# Binding a helical face of a TIGR00153 family protein

The binder covers a largely helical surface of its target, a TIGR00153 family protein from Eubacteriales, where many acidic side chains lie among hydrophobic and basic ones. It is a 72-residue minibinder that meets this surface with two helices. All structures and outcomes here are computed, and none comes from an experiment.

Target sequence: MQKSTRKKDKLFLMLLDISDNLKQGGQYFFDFKIKEQKHLEEFQKKMKEFEHKGDVLVAELIKDLNNTFITPIEREDALDLAVHMDEILDGLEQCAAHFYIYNIYEIDHFMVEFSDLVNKCIVEIHNAVDLLSQKKLTQIREHSVKIKEYEEKCDILERMALKELFENQNDIKRLIQYKEIYELLENTADECKRVSKVLETVTMKNA

Starting binder: DDDDDNMRELKEALKRAAARMREFQEEEEEAEEDEDDDDDDGDDRKRRLKAKFDEFISEVAPWIERILSRSQ

Predicted complex (target, then binder):
């Protein structure tokens, strides 16, 4: 007989599945090499798959919350984590879609650095959710601090990228397109910071 | 196609849920800033916020369930 004390709560498993899908999507986004136009459709299609899976996972959590009133953390906090993790993945998928729509296959060093920092945020989010699922709440703050630090670097990076863009880009259409990409990536990092705030709230309420 | 329409509607429902959770968080933060140290008023406010959450979930979950059933 399998002991029930070794199983994690269903809600924690659902949150962990959401964060794991987010981690896979973030890693794919960072690792994928866009070198020519033909790569854009493959990249966009794969990111859409991650985004669709994430949406379904969050939808299943919402269904479960409607029928579950005794939970290991507040139902509001569980939903808050789930929907904002989903918005991170949505931001990455939107970025991939914009590469495809704008035919942007010349990826600059700002875009690479953004994707690295966002992926680092995502890894920390996954680690924090894993710790939450084990009820190791005192260890979560370390990760929430790192997420905020990475997001702060993204904010600085966006300002640098925009300054350089406006100084050097003379094609107005490309300027608008690149500006939108940088903003999407920073907005995605900001969503990571929002998740870190929810993680801190969960830690305070349950530690 | 039909799958794209279902996923678009699901995304709309999830975006509504995210927006609603931002509102709940803001309301909770404003309440804590204005909170008198008297604990009876704080308990009533928490009870009202949980009731609002329950009402929201009861509204959005059936919508999501319908979308998911059509995706089969």
């Amino acid at each position: 007989m399998q002991k029930s004390t070794r199983k994690k709560d269903k809600l924690f498993l659902m949150l962990l599945d959401i964060s794991d899908n987010l981690k896979q999507g973030g890693q794919y986004f960072f690792d994928f090499k866009i070198k020519e136009q033909k790569h854009l459709e493959e990249f966009q299609k794969k990111m859409k798959e991650f985004e669709h899976k994430g949406d379904v996972l969050v939808a299943e959590l919402i269904k479960d919350l409607n029928n579950t009133f005794i939970t290991p953390i507040e139902r509001e906090d569980a939903l808050d984590l789930a929907v904002h993790m989903d918005e991170i993945l949505d931001g990455l998928e939107q970025c991939a879609a914009h590469f495809y729509i704008y035919n942007i296959y010349e990826i600059d060093h700002f875009m690479v650095e953004f994707s690295d920092l966002v992926n680092k945020c995502i890894v920390e989010i996954h680690n924090a959710v894993d710790l939450l699922s084990q009820k190791k709440l005192t260890q979560i703050r370390e990760h929430s601090v790192k997420i905020k630090e990475y997001e702060e670097k993204c904010d600085i990076l966006e300002r640098m990228a925009l300054k350089e863009l406006f100084e050097n880009q003379n094609d107005i259409k490309r300027l608008i397109q690149y500006k939108e990409i940088y903003e999407l990536l920073e907005n995605t990092a900001d969503e990571c910071k929002r998740v870190s705030k929810v993680l801190e709230t969960v830690t305070m309420k349950n530690a | 196609d039909d799958d794209d329409d279902n996923m678009r509607e699901l995304k709309e429902a999830l975006k509504r849920a995210a927006a609603r959770m931002r509102e709940f968080q803001e309301e909770e933060e404003e309440a804590e800033e204005d909170e008198d140290d008297d604990d009876d008023d704080g308990d009533d406010r928490k009870r009202r916020l949980k009731a609002k959450f329950d009402e929201f979930i009861s509204e959005v979950a059936p919508w999501i369930e319908r979308i998911l059933s059509r995706s089969q």

Each variant adds substitutions to the running best, initially the starting binder, and is compared with it.

## 1. What does A17D+F53D+F56R do?

Computed binding goes down sharply, and no reliable pose emerges. Binder F53 had rested on target R75, E76 and L79, while A17 and F56 grazed hydrophobic residues. Placing charges at these nonpolar contacts is probably costly.

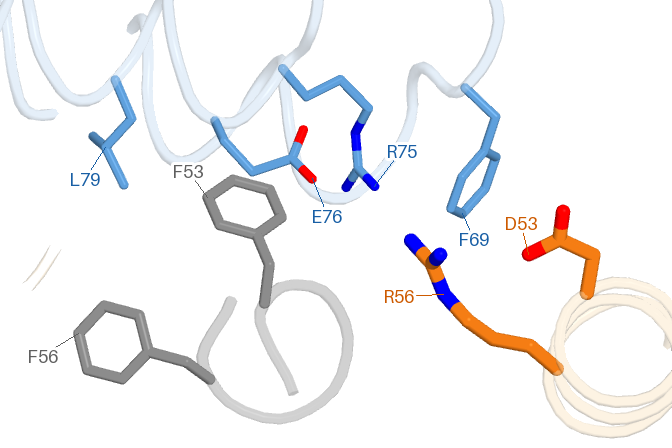
F53D and F56R are overlaid on the earlier pose near target F69, R75, E76 and L79, with old side chains gray, new ones orange and target residues blue. Throughout, dashed lines are the polar contacts of just the one model drawn; the text goes by what most predictions agree on, which may be fewer bonds.

## 2. How does L10A+K15F+A17L fare?

Predicted affinity decreases greatly. Alanine at binder position 10 loses leucine's packing on target D55, V56 and A59. F15 trades a salt bridge to target D90 for packing on V83 and E87, and L17 reaches target L79. The pose shifts, and the new contacts apparently fail to replace the old.

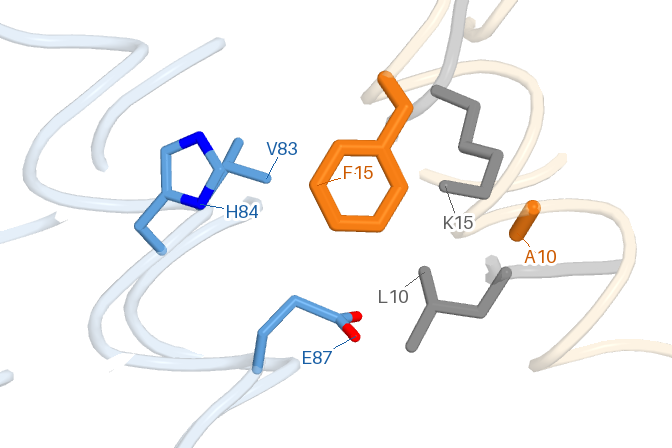
K15F and L10A appear with target V83, H84 and E87, the old binder overlaid on the new pose.

## 3. What follows from R22H+S58D+E65D?

The modelled interaction stays about the same, so the running best is kept. Binder position 22 exchanges salt bridges to target E87 and E191 for a hydrogen bond to D80, and neither new aspartate holds a steady contact. Gains and losses in the shifted pose may cancel.

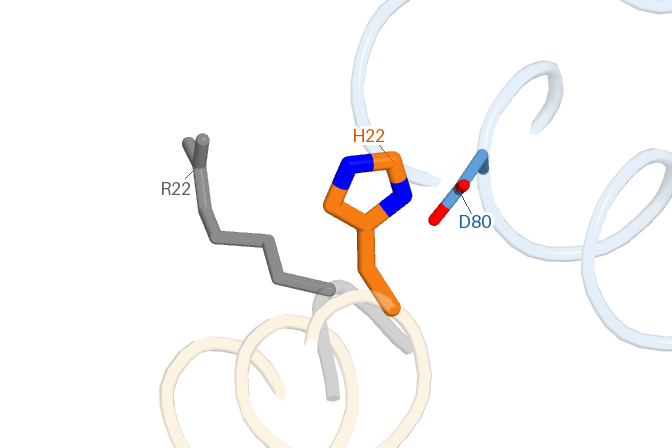
R22H is shown beside target D80, with the old binder overlaid on the new pose.

## 4. What happens with K15Q+F53E+L68V?

The modelled interaction gets much weaker, and the binder cannot be placed with confidence. Glutamine cannot keep the salt bridge from binder K15 to target D90, and valine has less reach toward target A59. F53E puts an acid where a ring lay against target E76 and L79, a likely mismatch.

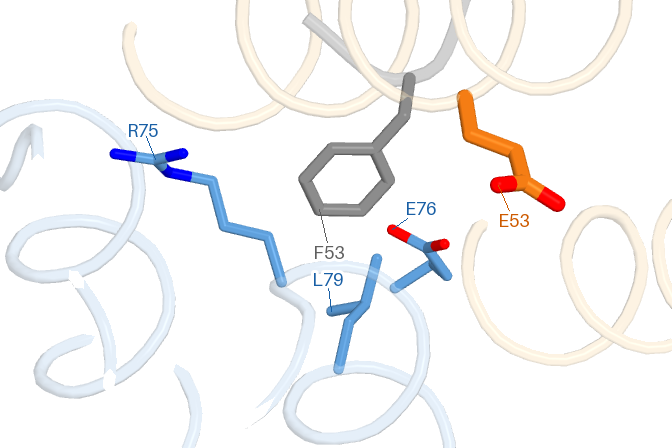
F53E is shown with target R75, E76 and L79.

## 5. Where does F53W+I57L+L68F lead?

Computed binding goes down steeply, although the new side chains all find partners. Binder W53 leaves target R75 and adds D80 and V83, L57 moves from target N66 to L79, and F68 adds target E60 and K63. Binder L10 and L14 lose their packing on target D55, suggesting that the bulkier rings unseat the first helix.

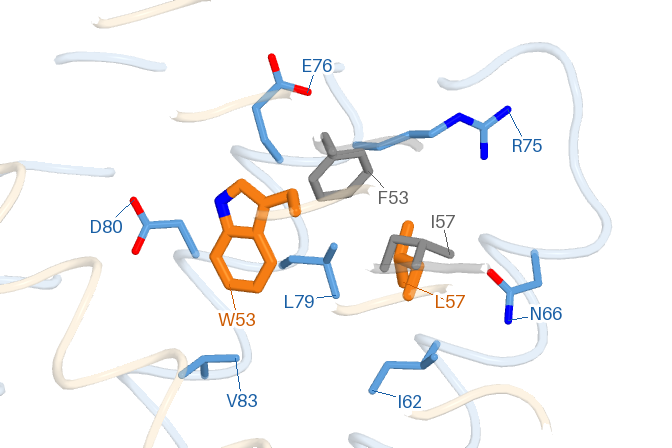
F53W and I57L appear among target I62, N66, R75, E76, L79, D80 and V83.

## 6. What is the effect of K11S+I64M+E65H?

Predicted affinity decreases by a wide margin. Binder K11 had formed salt bridges with target E51, D55, D86 and D90, whereas serine only hydrogen-bonds to E51. M64 and H65 keep their predecessors' partners, so the missing positive charge is the likeliest cause.

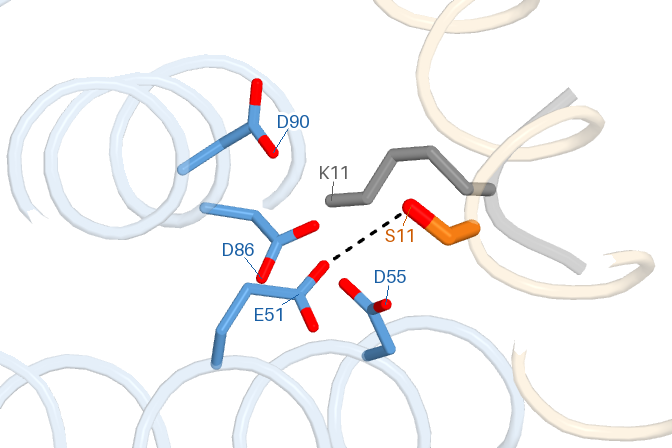
K11S is shown with target E51, D55, D86 and D90.

## 7. How does K11H+I57H+S58L compare?

The modelled interaction gets weaker. Histidine at binder position 11, shorter than lysine and mostly neutral, only brushes the target's acidic cluster. H57 still lies against target N66, L58 finds no lasting partner, and the pose shifts. Lost salt bridges again offer a plausible explanation.

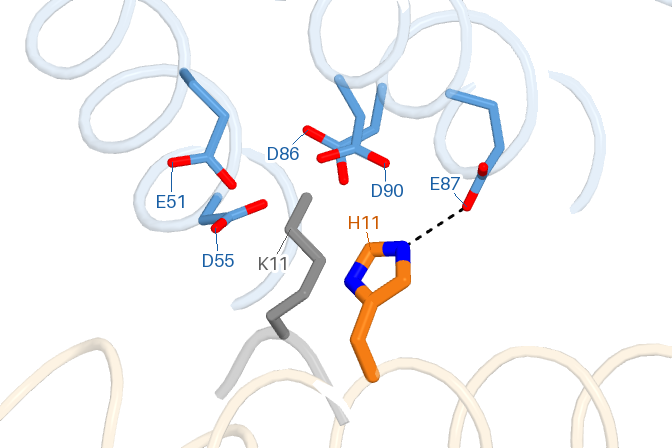
K11H appears with target E51, D55, D86, E87 and D90.

## 8. What comes of L14R+S58T+A61E?

Computed binding goes down. Binder L14 had packed on target D55 and V58, and arginine keeps V58 while forming salt bridges across the acidic cluster. However, binder K11 loses target E51, and L10 loses target D55 and A59, so R14 may displace useful contacts. T58 has no steady partner, and E61 stays on target N66.

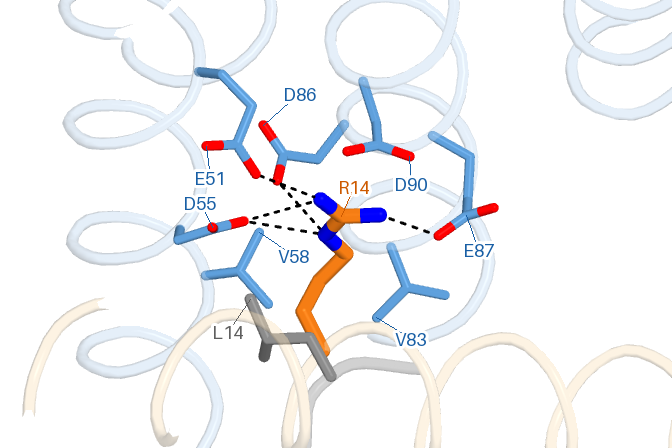
L14R is shown among target E51, D55, V58, V83, D86, E87 and D90.

## 9. What does L10V+R22E+F53I change?

Predicted affinity decreases substantially. Binder E22 pairs with target R194, removing a like-charge contact but giving up the bridges to E87 and E191. The smaller V10 retains only target D55, and I53 only target E76. Thinner packing on both helices could account for the drop.

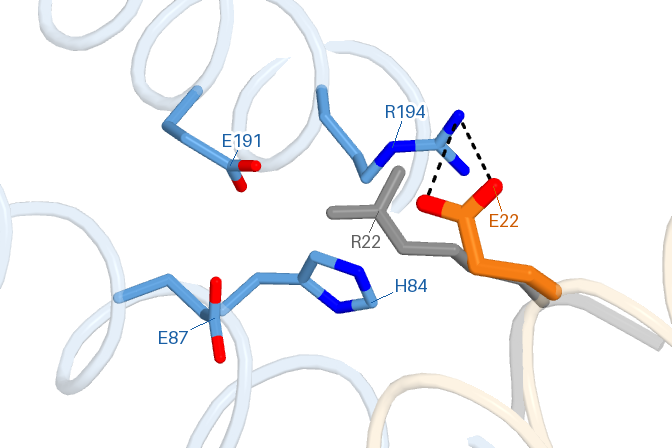
R22E appears with target H84, E87, E191 and R194.

## 10. How does K11R+I57Q+I64V turn out?

Computed binding goes down heavily, leaving no trustworthy pose. Arginine preserves the charge at binder position 11, valine trims the side chain facing target A59 and I62, and glutamine makes the one facing target N66 polar. This variant alone cannot show which matters.

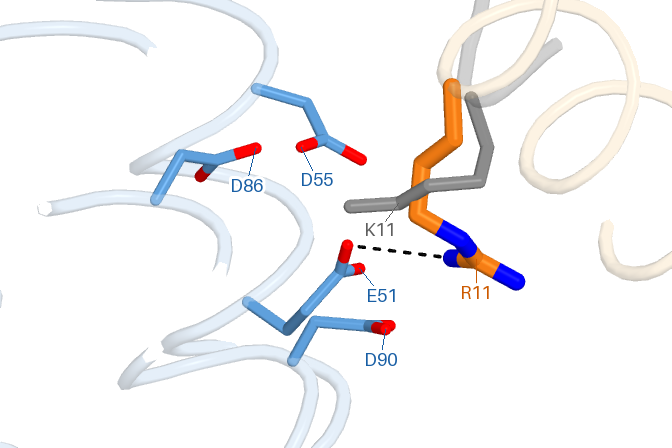
K11R is shown with target E51, D55, D86 and D90.

## 11. What happens under L10I+R22L+I64A?

The modelled interaction gets far weaker. Binder I10 and L22 both lose steady contact with the target, while A64 still touches target A59 and I62. Isoleucine's branching may fit poorly where leucine sat, and leucine cannot replace arginine's salt bridges.

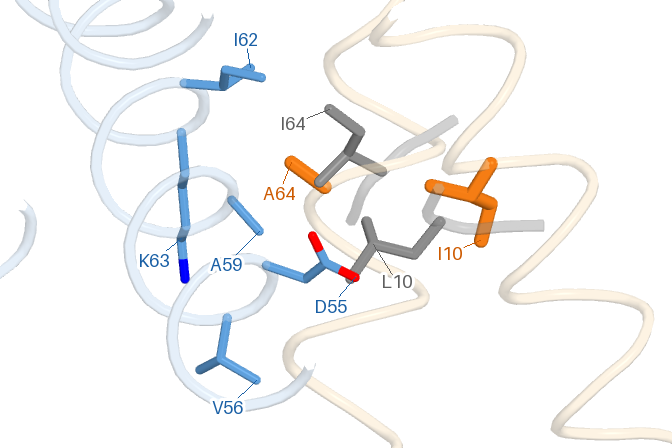
I64A and L10I appear with target D55, V56, A59, I62 and K63.

## 12. What results from K11R+V60T+I64V?

Predicted affinity increases, and this variant becomes the running best. Binder R11 keeps lysine's acidic partners and adds target E87, plausibly because its broad charged tip spans more of the cluster. T60 packs on target I62, which valine only grazed, and V64 holds target A59 and I62.

K11R and I64V also occur in variant 10, so the difference lies in omitting I57Q, adding V60T, or both.

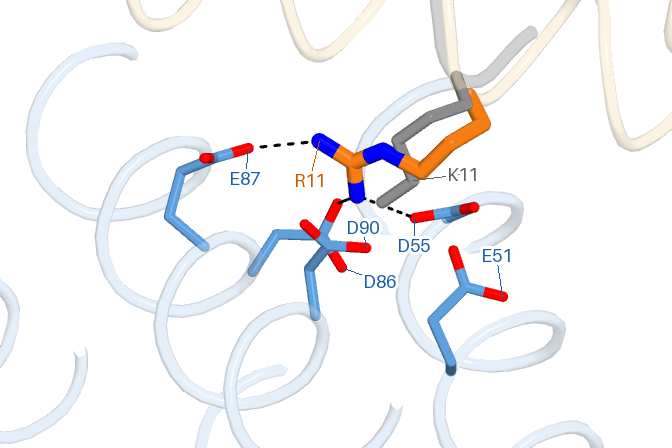
K11R is shown with target E51, D55, D86, E87 and D90.

## 13. What does Q25H+E28Y+I57F bring?

Computed binding goes up, and these substitutions are carried forward too. Binder Q25 had hardly met the target, but histidine hydrogen-bonds to target R194 and T201 and packs on K197, V198 and T201. Y28 replaces a salt bridge to target K205 with packing on T201 and K205.

Binder F57 keeps target N66 and extends to I62, L65 and L79, a hydrophobic patch that seems suited to a ring. Any of these substitutions may contribute to the gain.

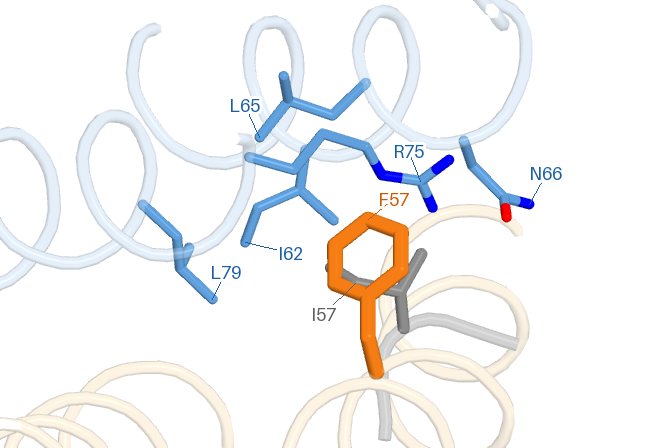
I57F appears with target I62, L65, N66, R75 and L79.

## 14. How does F56M+F57E+V64F perform?

Predicted affinity decreases dramatically, with no dependable pose. F57E swaps the ring on the target's hydrophobic patch for a charge, which is probably unfavorable. F64 may also crowd target A59 and I62, while M56 replaces a residue that only skimmed target L79.

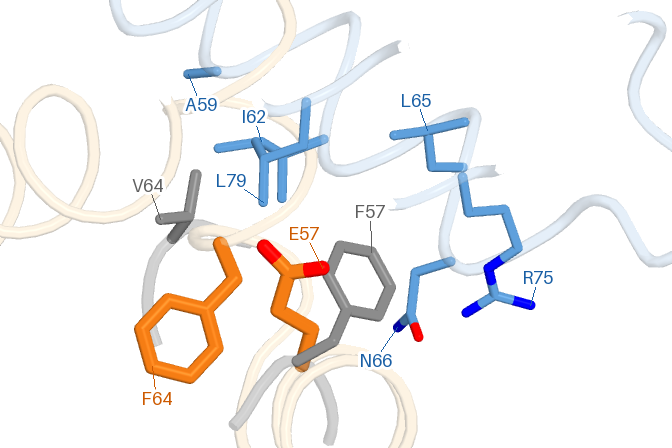
F57E and V64F are overlaid on the earlier pose near target A59, I62, L65, N66, R75 and L79.

## 15. What is the outcome of K50Y+F53Y+E65Q?

The modelled interaction gets considerably weaker, and the binder's placement becomes uncertain. Tyrosine cannot keep the salt bridge from binder K50 to target E76, and Y53 adds a hydroxyl to a packed ring. Binder E65 had contacted target K63 and N66. The old contacts do not explain why such modest changes cost so much.

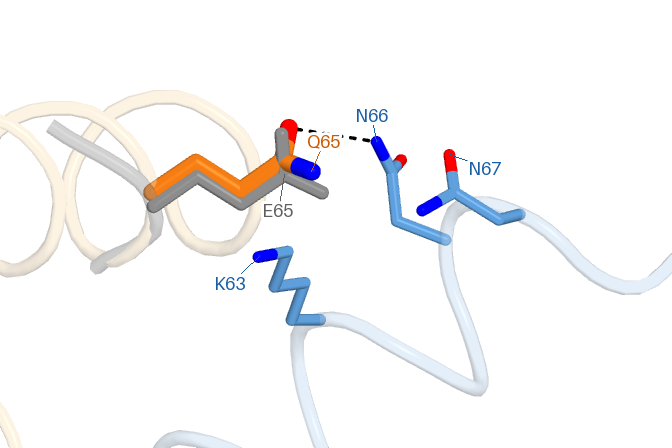
E65Q is shown with target K63, N66 and N67.

## Which design comes out best?

Variant 13 does, carrying K11R+Q25H+E28Y+I57F+V60T+I64V. Its predicted affinity is far higher than the starting binder's, and its interface is modelled with confidence.

Final binder: DDDDDNMRELREALKRAAARMREFHEEYEEAEEDEDDDDDDGDDRKRRLKAKFDEFFSETAPWVERILSRSQ

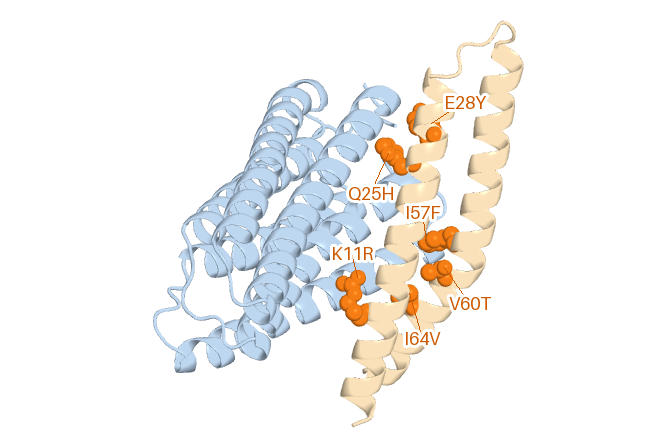
The final complex shows the target in pale blue and the binder in pale orange, with side chains that differ from the start as orange spheres.

## What does this target want from a binder?

On the binder's first helix, the predictions favor a long, positively charged side chain at position 11, arginine in the best design, facing target E51, D55, D86, E87 and D90. They favor leucines at 10 and 14 against target D55, V58 and A59. Further along, binder R22 pairs with target D190 and E191, while the rings of H25 and Y28 cover the target's stretch from R194 to K205.

On the second helix, they favor phenylalanine at 53 against target R75, E76 and L79, phenylalanine at 57 on target I62, L65, N66 and L79, and a compact hydrophobic residue at 64.

They disfavor variants that remove the charge at binder position 11, put a charge at 14, make 57 polar, or replace L10 or F53, even with similar residues. Because substitutions always came in groups, these preferences remain inferences.